Nanobody design against a phage tail tube protein

The target is a tail tube protein from an unclassified Caudoviricetes phage, possibly a single domain of it: MEKLRRIMIGEKTYPFKIDLNVLEMVQEKYGSVKAFERELFGWRYRKDAEGKQMYSSDGVPMIYIVEPAVTAVKMILPAAVMEGLQIEADEHNRQMEEITEDYILHNCNVPYMDLCVMLQEEFSRCFAAKK

The starting binder is a nanobody, numbered sequentially along its chain: EVQLVESGGGLVQPGGSLRLSCAASGSIFTRYPMAWYRQAPGKGRELVAGITVRGITEYADSVKGRFTISRDNAKNTLYLQMNSLRPEDTAVYYCAFRPGFSGDDDEYYYWGQGTLVTVSS

Structure prediction before any mutation:
């Protein structure tokens, strides 16, 4: 069995997991997983003055880089932690630890960009492909 | 405004070595996984090696043990050390980054202009 990744919240570590349950919540809130991904990874499609997508000479859609959206991080961090807690509770035949979204958000003291990378890496595991 | 610049390609004899370099902006380099791809004449692009932001590497089976991907965060530079080169390694090598994972590989990879590696006797 694969060990869940963990994150420091308050004074102890918590498991977190992004799986289909979390992706369903993402799709429901953002309309698509791709729309959420752009916010979590921090990029935008580059449009010209008329609002048309710009392309490189190779035909690749052009983008520009922005910071990861705090709103995306605030949405997915509690969802992932609660999913991780549920998975561990099920594995040990016990009830999930009671924890609130607000507690998670107030007590995660991981530096913001490190937190973003942790979440981005976990998200990418859903889409790991050979190419 | 996304720019990747490869260098270090050239002509080398079988069994030789080359080191490729890719200069990237710091915002790309520190936030996105990066990779080397190659494209031989008449073929599609194929993954050669990848490296995550945290330094986890992966390699195509055809290059394992011969090629090493690495990064220099101080210089915002990605490297590919290529040893024991073979004629089948002849290709244009591209530095790429992947800003996302939920779409097709081609949709999400952004490429440099490439650097030609020719391995010939």
């Amino acid at each position: 069995m694969e060990k869940l990744r963990r994150i420091m919240i308050g004074e102890k570590t918590y498991p977190f997991k992004i799986d289909l349950n979390v992706l369903e919540m993402v799709q429901e809130k953002y309309g698509s997983v791709k729309a959420f991904e752009r916010e979590l990874f921090g990029w935008r499609y580059r449009k010209d003055a008329e609002g048309k997508q710009m392309y490189s000479s190779d035909g690749v859609p052009m983008i520009y880089i922005v910071e990861p959206a705090v709103t995306a991080v605030k949405m997915i961090l509690p969802a992932a932690v609660m999913e991780g807690l549920q998975i561990e509770a099920d594995e040990h035949n016990r009830q999930m630890e009671e924890i609130t979204e607000d507690y998670i958000l107030h007590n995660c003291n991981v530096p913001y960009m490190d937190l973003c990378v942790m979440l981005q890496e976990e998200f990418s595991r859903c889409f790991a492909a050979k190419k | 405004e996304v720019q990747l610049v490869e260098s270090g390609g050239g002509l080398v004899q079988p069994g030789g070595s080359l080191r490729l370099s890719c200069a990237a902006s710091g915002s790309i380099f520190t936030r996105y996984p990066m990779a080397w791809y190659r494209q031989a004449p008449g073929k599609g692009r194929e993954l050669v090696a990848g490296i995550t932001v945290r330094g986890i590497t992966e390699y195509a089976d055809s290059v394992k043990g011969r090629f090493t991907i690495s990064r220099d965060n101080a210089k915002n530079t990605l490297y590919l050390q290529m040893n024991s080169l073979r004629p089948e390694d002849t290709a244009v090598y591209y530095c790429a980054f992947r800003p996302g994972f939920s779409g097709d590989d081609d949709e999400y990879y952004y490429w440099g202009q490439g650097t030609l590696v020719t391995v010939s006797s």

All structures and outcomes here are computed predictions, not laboratory measurements.

What does the binder mutation Y109L do to a CDR3 position where tyrosine only grazes target V60?

Result: Predicted affinity increases sharply, and this design becomes the current lead. L109 makes no lasting target contact, while binder I28 now packs against target I65. The benefit may be indirect, through how the loops settle, but the contacts do not explain its size.

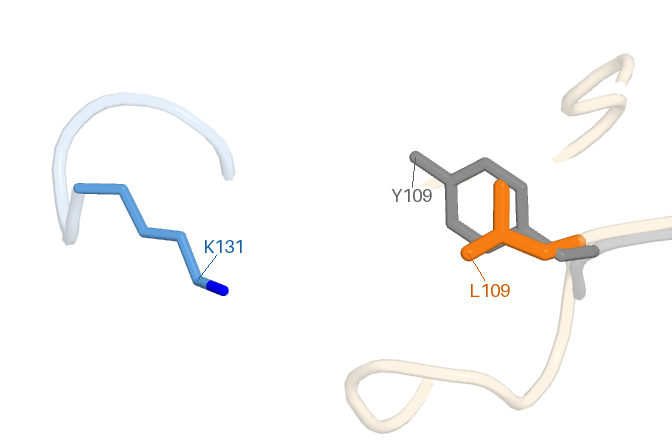
Y109L is shown near target K131, with the old side chain gray, the new one orange and target residues blue. Throughout, dashed lines are the polar contacts of just the one model drawn; the text goes by what most predictions agree on, which may be fewer bonds.

What happens with S102W? This CDR3 serine hydrogen-bonds to target E37 through both backbone and side chain, and rests against target F127.

Result: There is a large decrease in predicted affinity, so the lead stands. No reliable binding pose emerges. Tryptophan lacks serine's hydroxyl and is probably too bulky for the space.

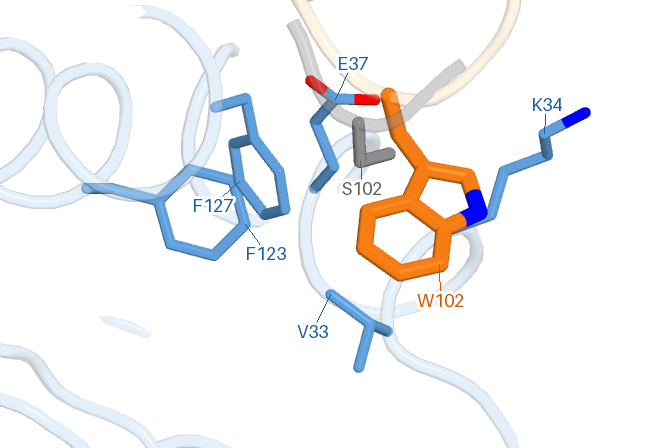
S102W is shown with target V33, K34, E37, F123 and F127.

How does G100V fare, replacing a CDR3 glycine that just brushes target E37?

Result: Predicted affinity decreases steeply and the mutation is dropped. The binder cannot be placed with confidence. Glycine allows tight turns that branched valine resists, so the loop may need it to position its neighbors.

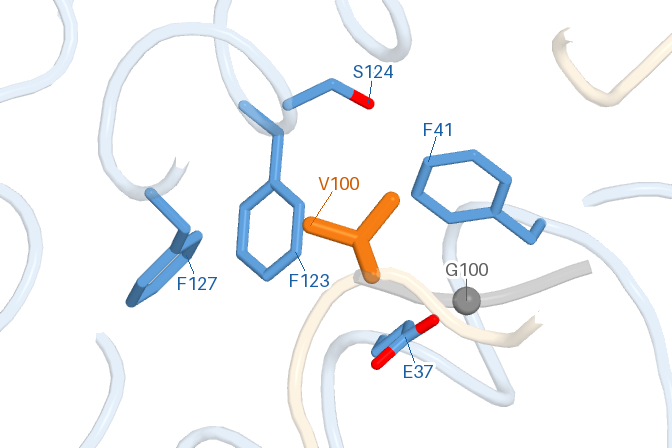
G100V is shown with target E37, F41, F123, S124 and F127.

What about P99Y with D105E, both in CDR3? P99 lies against target W43 and I63, with a backbone hydrogen bond to W43, while D105 scarcely reaches target K131.

Result: Predicted affinity increases, and both mutations join the lead. Y99 keeps proline's contacts, and E105 has no stable partner. Binder S102 and Y108 gain hydrogen bonds to target K34, while binder Y110 loses its bond to the backbone of target P61. The loop may sit better, though neither mutation can be credited alone.

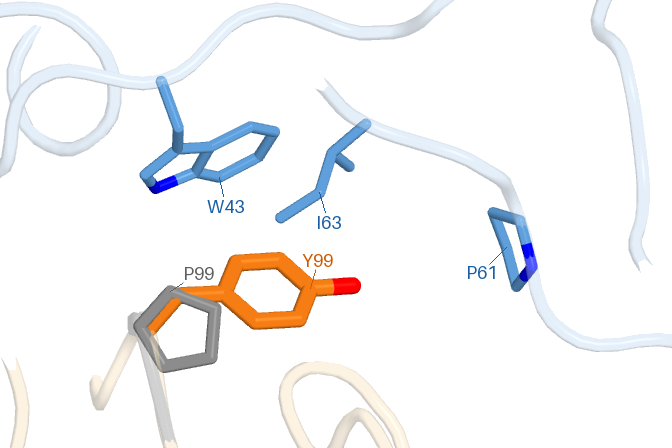
P99Y is shown with target W43, P61 and I63.

Does I56S matter, at a CDR2 position with no persistent target contact?

Result: Predicted affinity is essentially unchanged, and the lead keeps I56. Serine makes no lasting contact either, suggesting that this position lies outside the working interface.

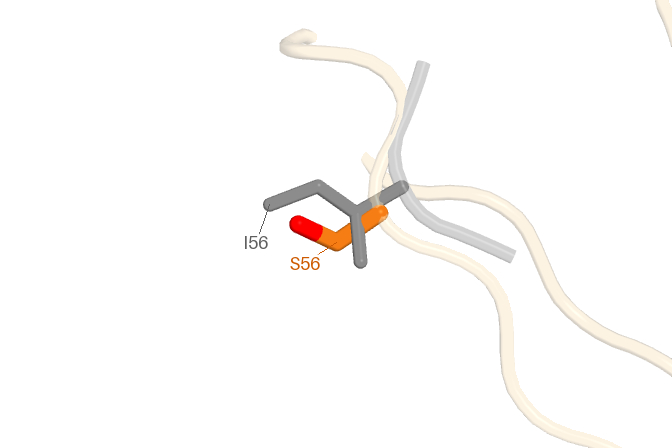
I56S is shown, with no target residue close enough to be drawn.

What if Y99P and L109Y restore the original residues? In the current lead, Y99 contacts target W43 and I63, and L109 at most skims target V60.

Result: This step brings a steep decrease in predicted affinity and is discarded. No dependable pose is found. The variant is the starting binder plus D105E, which suggests that E105 does not account for the lead's gains by itself.

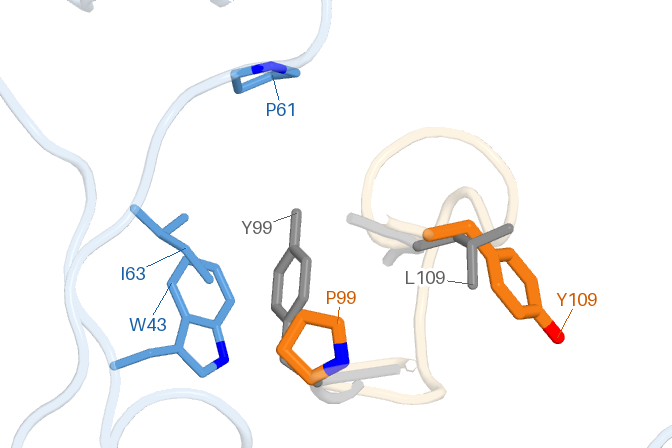
Y99P and L109Y are shown with target W43, P61 and I63.

How do F97V and Y99I work together in CDR3? F97 leans on target I63, while Y99 packs against target W43 and I63 and bonds to W43 through its backbone.

Result: Predicted affinity increases, making this the current lead. V97 no longer holds a target contact, but I99 preserves those of tyrosine. Binder Y32 now reaches target W43, binder Y110 regains its bond to target P61, and binder V2 leaves target I65. Smaller hydrophobic side chains may let neighboring rings fit better, although the two mutations are not tested separately.

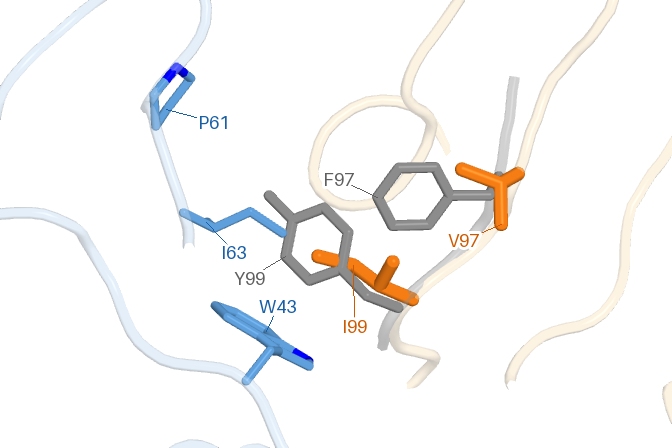
Y99I and F97V are shown with target W43, P61 and I63.

What follows from R31P with Y108R? R31, in CDR1, hydrogen-bonds to the backbone of target F41 and V66 and lies against P68. Y108, in CDR3, bonds to target K34 and E37 and packs against W43.

Result: Predicted affinity decreases greatly, and neither mutation is kept. The binder shifts, leaving P31 only faintly touching target M113, V117 and Q120, and R108 without a steady partner. Proline cannot donate arginine's hydrogen bonds, and a positive charge may be unwelcome near target K34. Either could contribute.

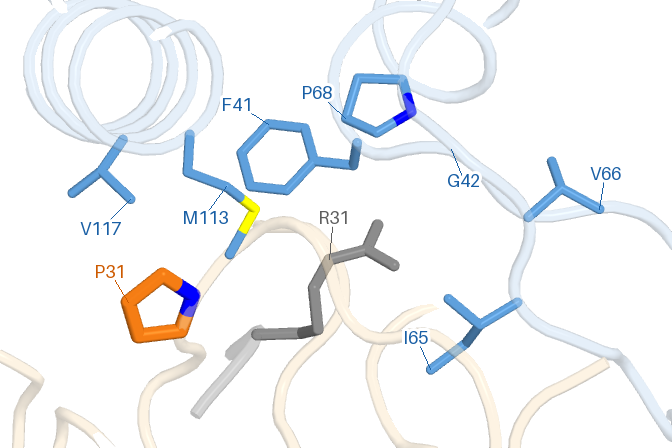
R31P is shown with target F41, G42, I65, V66, P68, M113 and V117.

What is the effect of I99P with F101Y? I99 contacts target W43 and I63. F101, also in CDR3, nestles against target F41, S124 and F127, and its backbone bonds to E37.

Result: The lead stays, as predicted affinity decreases sharply. No convincing pose forms. Proline restricts the backbone and tyrosine adds a hydroxyl at a largely hydrophobic site. Since earlier designs accommodate P99, any harm from it probably depends on the surrounding residues.

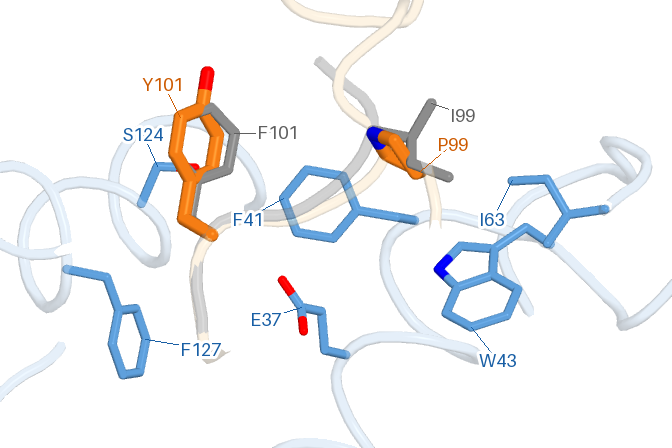
F101Y and I99P are shown with target E37, F41, W43, I63, S124 and F127.

What comes of removing hydroxyls with S102A and Y110F? S102 bonds to target K34 and E37 and touches F123 and F127. Y110, in CDR3, packs against target V60 and I63 and bonds to the backbone of P61.

Result: Predicted affinity decreases, so both hydroxyls stay. The packing survives, as does the backbone bond from A102 to target E37. The other hydrogen bonds at these positions vanish, along with that from binder Y108 to target K34. These polar losses plausibly explain the decline.

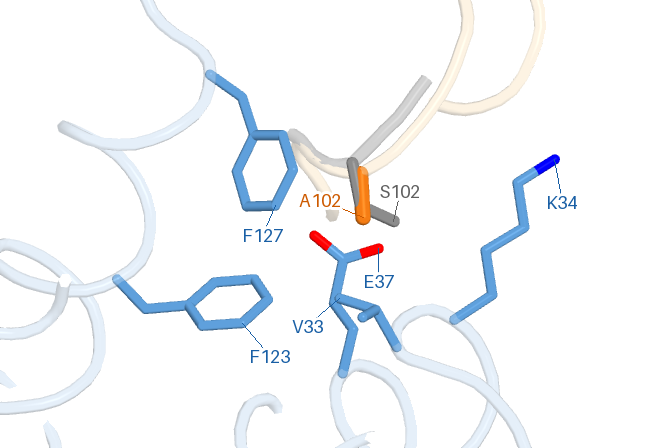
S102A is shown with target V33, K34, E37, F123 and F127.

How does F101Y behave alongside Y110L? F101 contacts target E37, F41, S124 and F127, while Y110 contacts target V60, P61 and I63.

Result: A decrease in predicted affinity leaves the lead in place. Y101 keeps phenylalanine's contacts, but L110 retains only target I63, and binder S102 and Y108 lose their bonds to target K34. Leucine's shorter reach and missing hydroxyl may be responsible, though a cost from Y101 cannot be excluded.

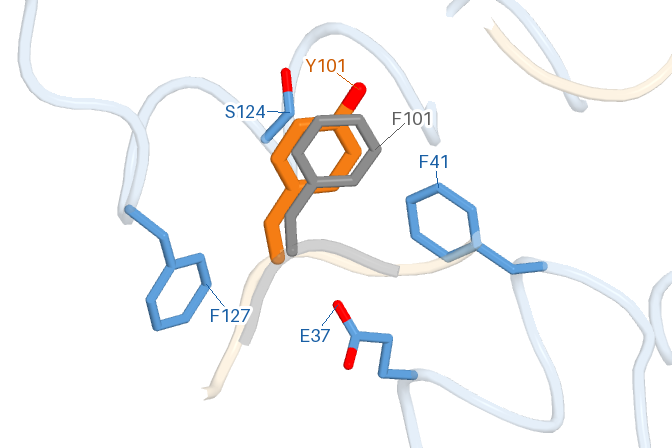
F101Y is shown with target E37, F41, S124 and F127.

What do Y32K and S102V do? Y32, in CDR1, bonds to the backbone of target F41 and G42 and packs against F41, W43 and I65. S102 bonds to target K34 and E37 beside F123 and F127.

Result: Predicted affinity decreases by a wide margin, and the pair is set aside. The pose moves, K32 only grazes target F41 and Q120, and binder R31 loses its bond to F41. V102 packs against target V33, K34, E37, F123 and F127 but hydrogen-bonds only through its backbone, to E37. Charged lysine is probably a poor substitute for a ring on this hydrophobic patch.

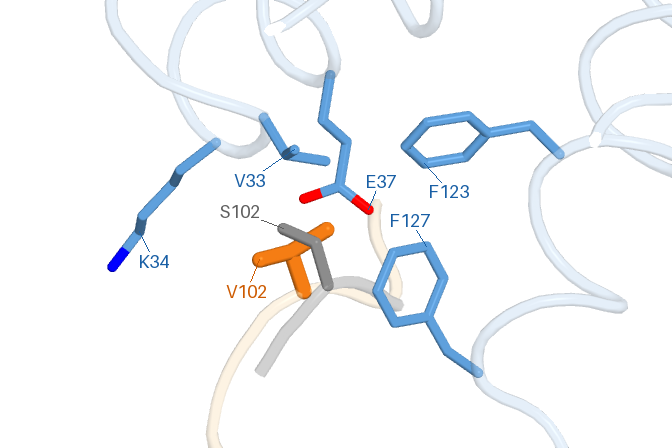
S102V is shown with target V33, K34, E37, F123 and F127.

What about Y32F with Y108G? Y32 packs against target F41, W43 and I65 and bonds to the backbone of F41 and G42, while Y108 contacts target K34, E37 and W43.

Result: Predicted affinity decreases and the lead is retained. F32 preserves the packing without the hydrogen bonds, and G108 has no lasting contact. Binder S102 also loses target K34 and F123. The ring at 32 seems sufficient to hold the pose, but the cost cannot be divided between the mutations.

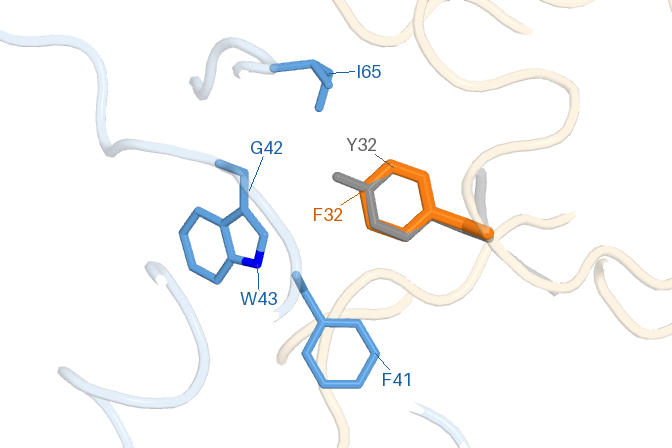
Y32F is shown with target F41, G42, W43 and I65.

How does the binder respond to Y32L with V53I? Y32 contacts target F41, G42, W43 and I65, and V53, in CDR2, rests on target V117.

Result: The decrease in predicted affinity is large, and neither mutation carries forward. The binder shifts, with L32 touching only target F41 and I53 meeting target E121. Binder R54 ends up near the like-charged target R125. Both lysine and leucine at 32 accompany a shifted pose while phenylalanine does not, hinting that an aromatic ring anchors CDR1.

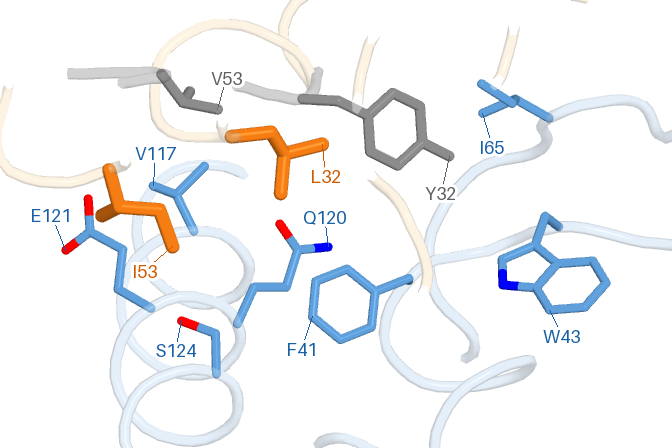
Y32L and V53I are shown with target F41, W43, I65, V117, Q120, E121 and S124.

What happens with F101N and E107V? F101 packs against target F41, S124 and F127, and E107, in CDR3, forms a salt bridge with target K34.

Result: Predicted affinity decreases heavily, so the lead is unchanged. No trustworthy pose remains. Small, polar asparagine probably cannot replace the ring's packing, and valine cannot form a salt bridge. Either loss could matter.

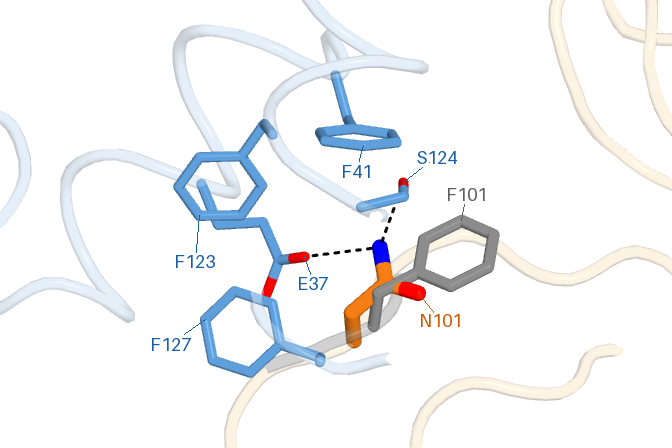
F101N is shown with target E37, F41, F123, S124 and F127.

The best design overall comes from the F97V and Y99I step. Relative to the start it carries F97V, P99I, D105E and Y109L, with a confidently modelled interface and much higher predicted affinity: EVQLVESGGGLVQPGGSLRLSCAASGSIFTRYPMAWYRQAPGKGRELVAGITVRGITEYADSVKGRFTISRDNAKNTLYLQMNSLRPEDTAVYYCAVRIGFSGDEDEYLYWGQGTLVTVSS

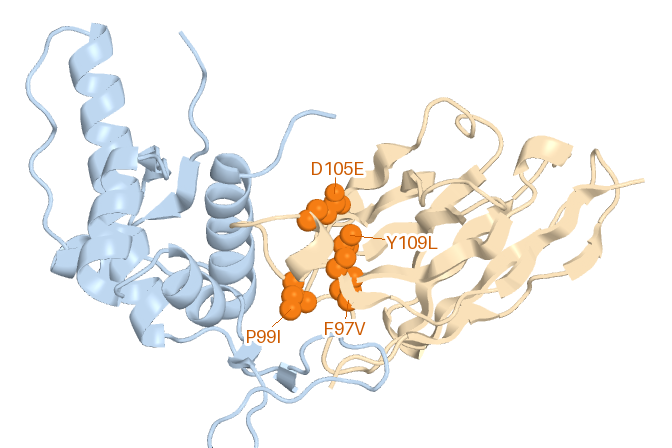
The final complex is shown with the target pale blue, the binder pale orange and side chains that differ from the start as orange spheres.

What does this target want from a binder? In CDR1, the predictions favor R31 and Y32, which hydrogen-bond to the target backbone at F41, G42 and V66, with the tyrosine ring against target F41, W43 and I65. In CDR3 they favor isoleucine at 99, paired with valine at 97, beside target W43 and I63, and an aromatic F101 against target F41 and F127. Glycine is preferred at 100 and leucine at 109, despite little direct contact.

Around target K34 and E37, the favored binder residues are a small hydroxyl-bearing S102, an acidic E107 and a hydrogen-bonding Y108. Binder Y110 supplies a ring and a hydroxyl for target V60, P61 and I63, while binder V53 and R54 meet target V117 and E121. The predictions argue against bulk at 100 or 102, non-aromatic residues at 32 or 101, proline at 31 or back at 99, and stripping the interface of its hydroxyls, though much of this evidence comes from paired mutations.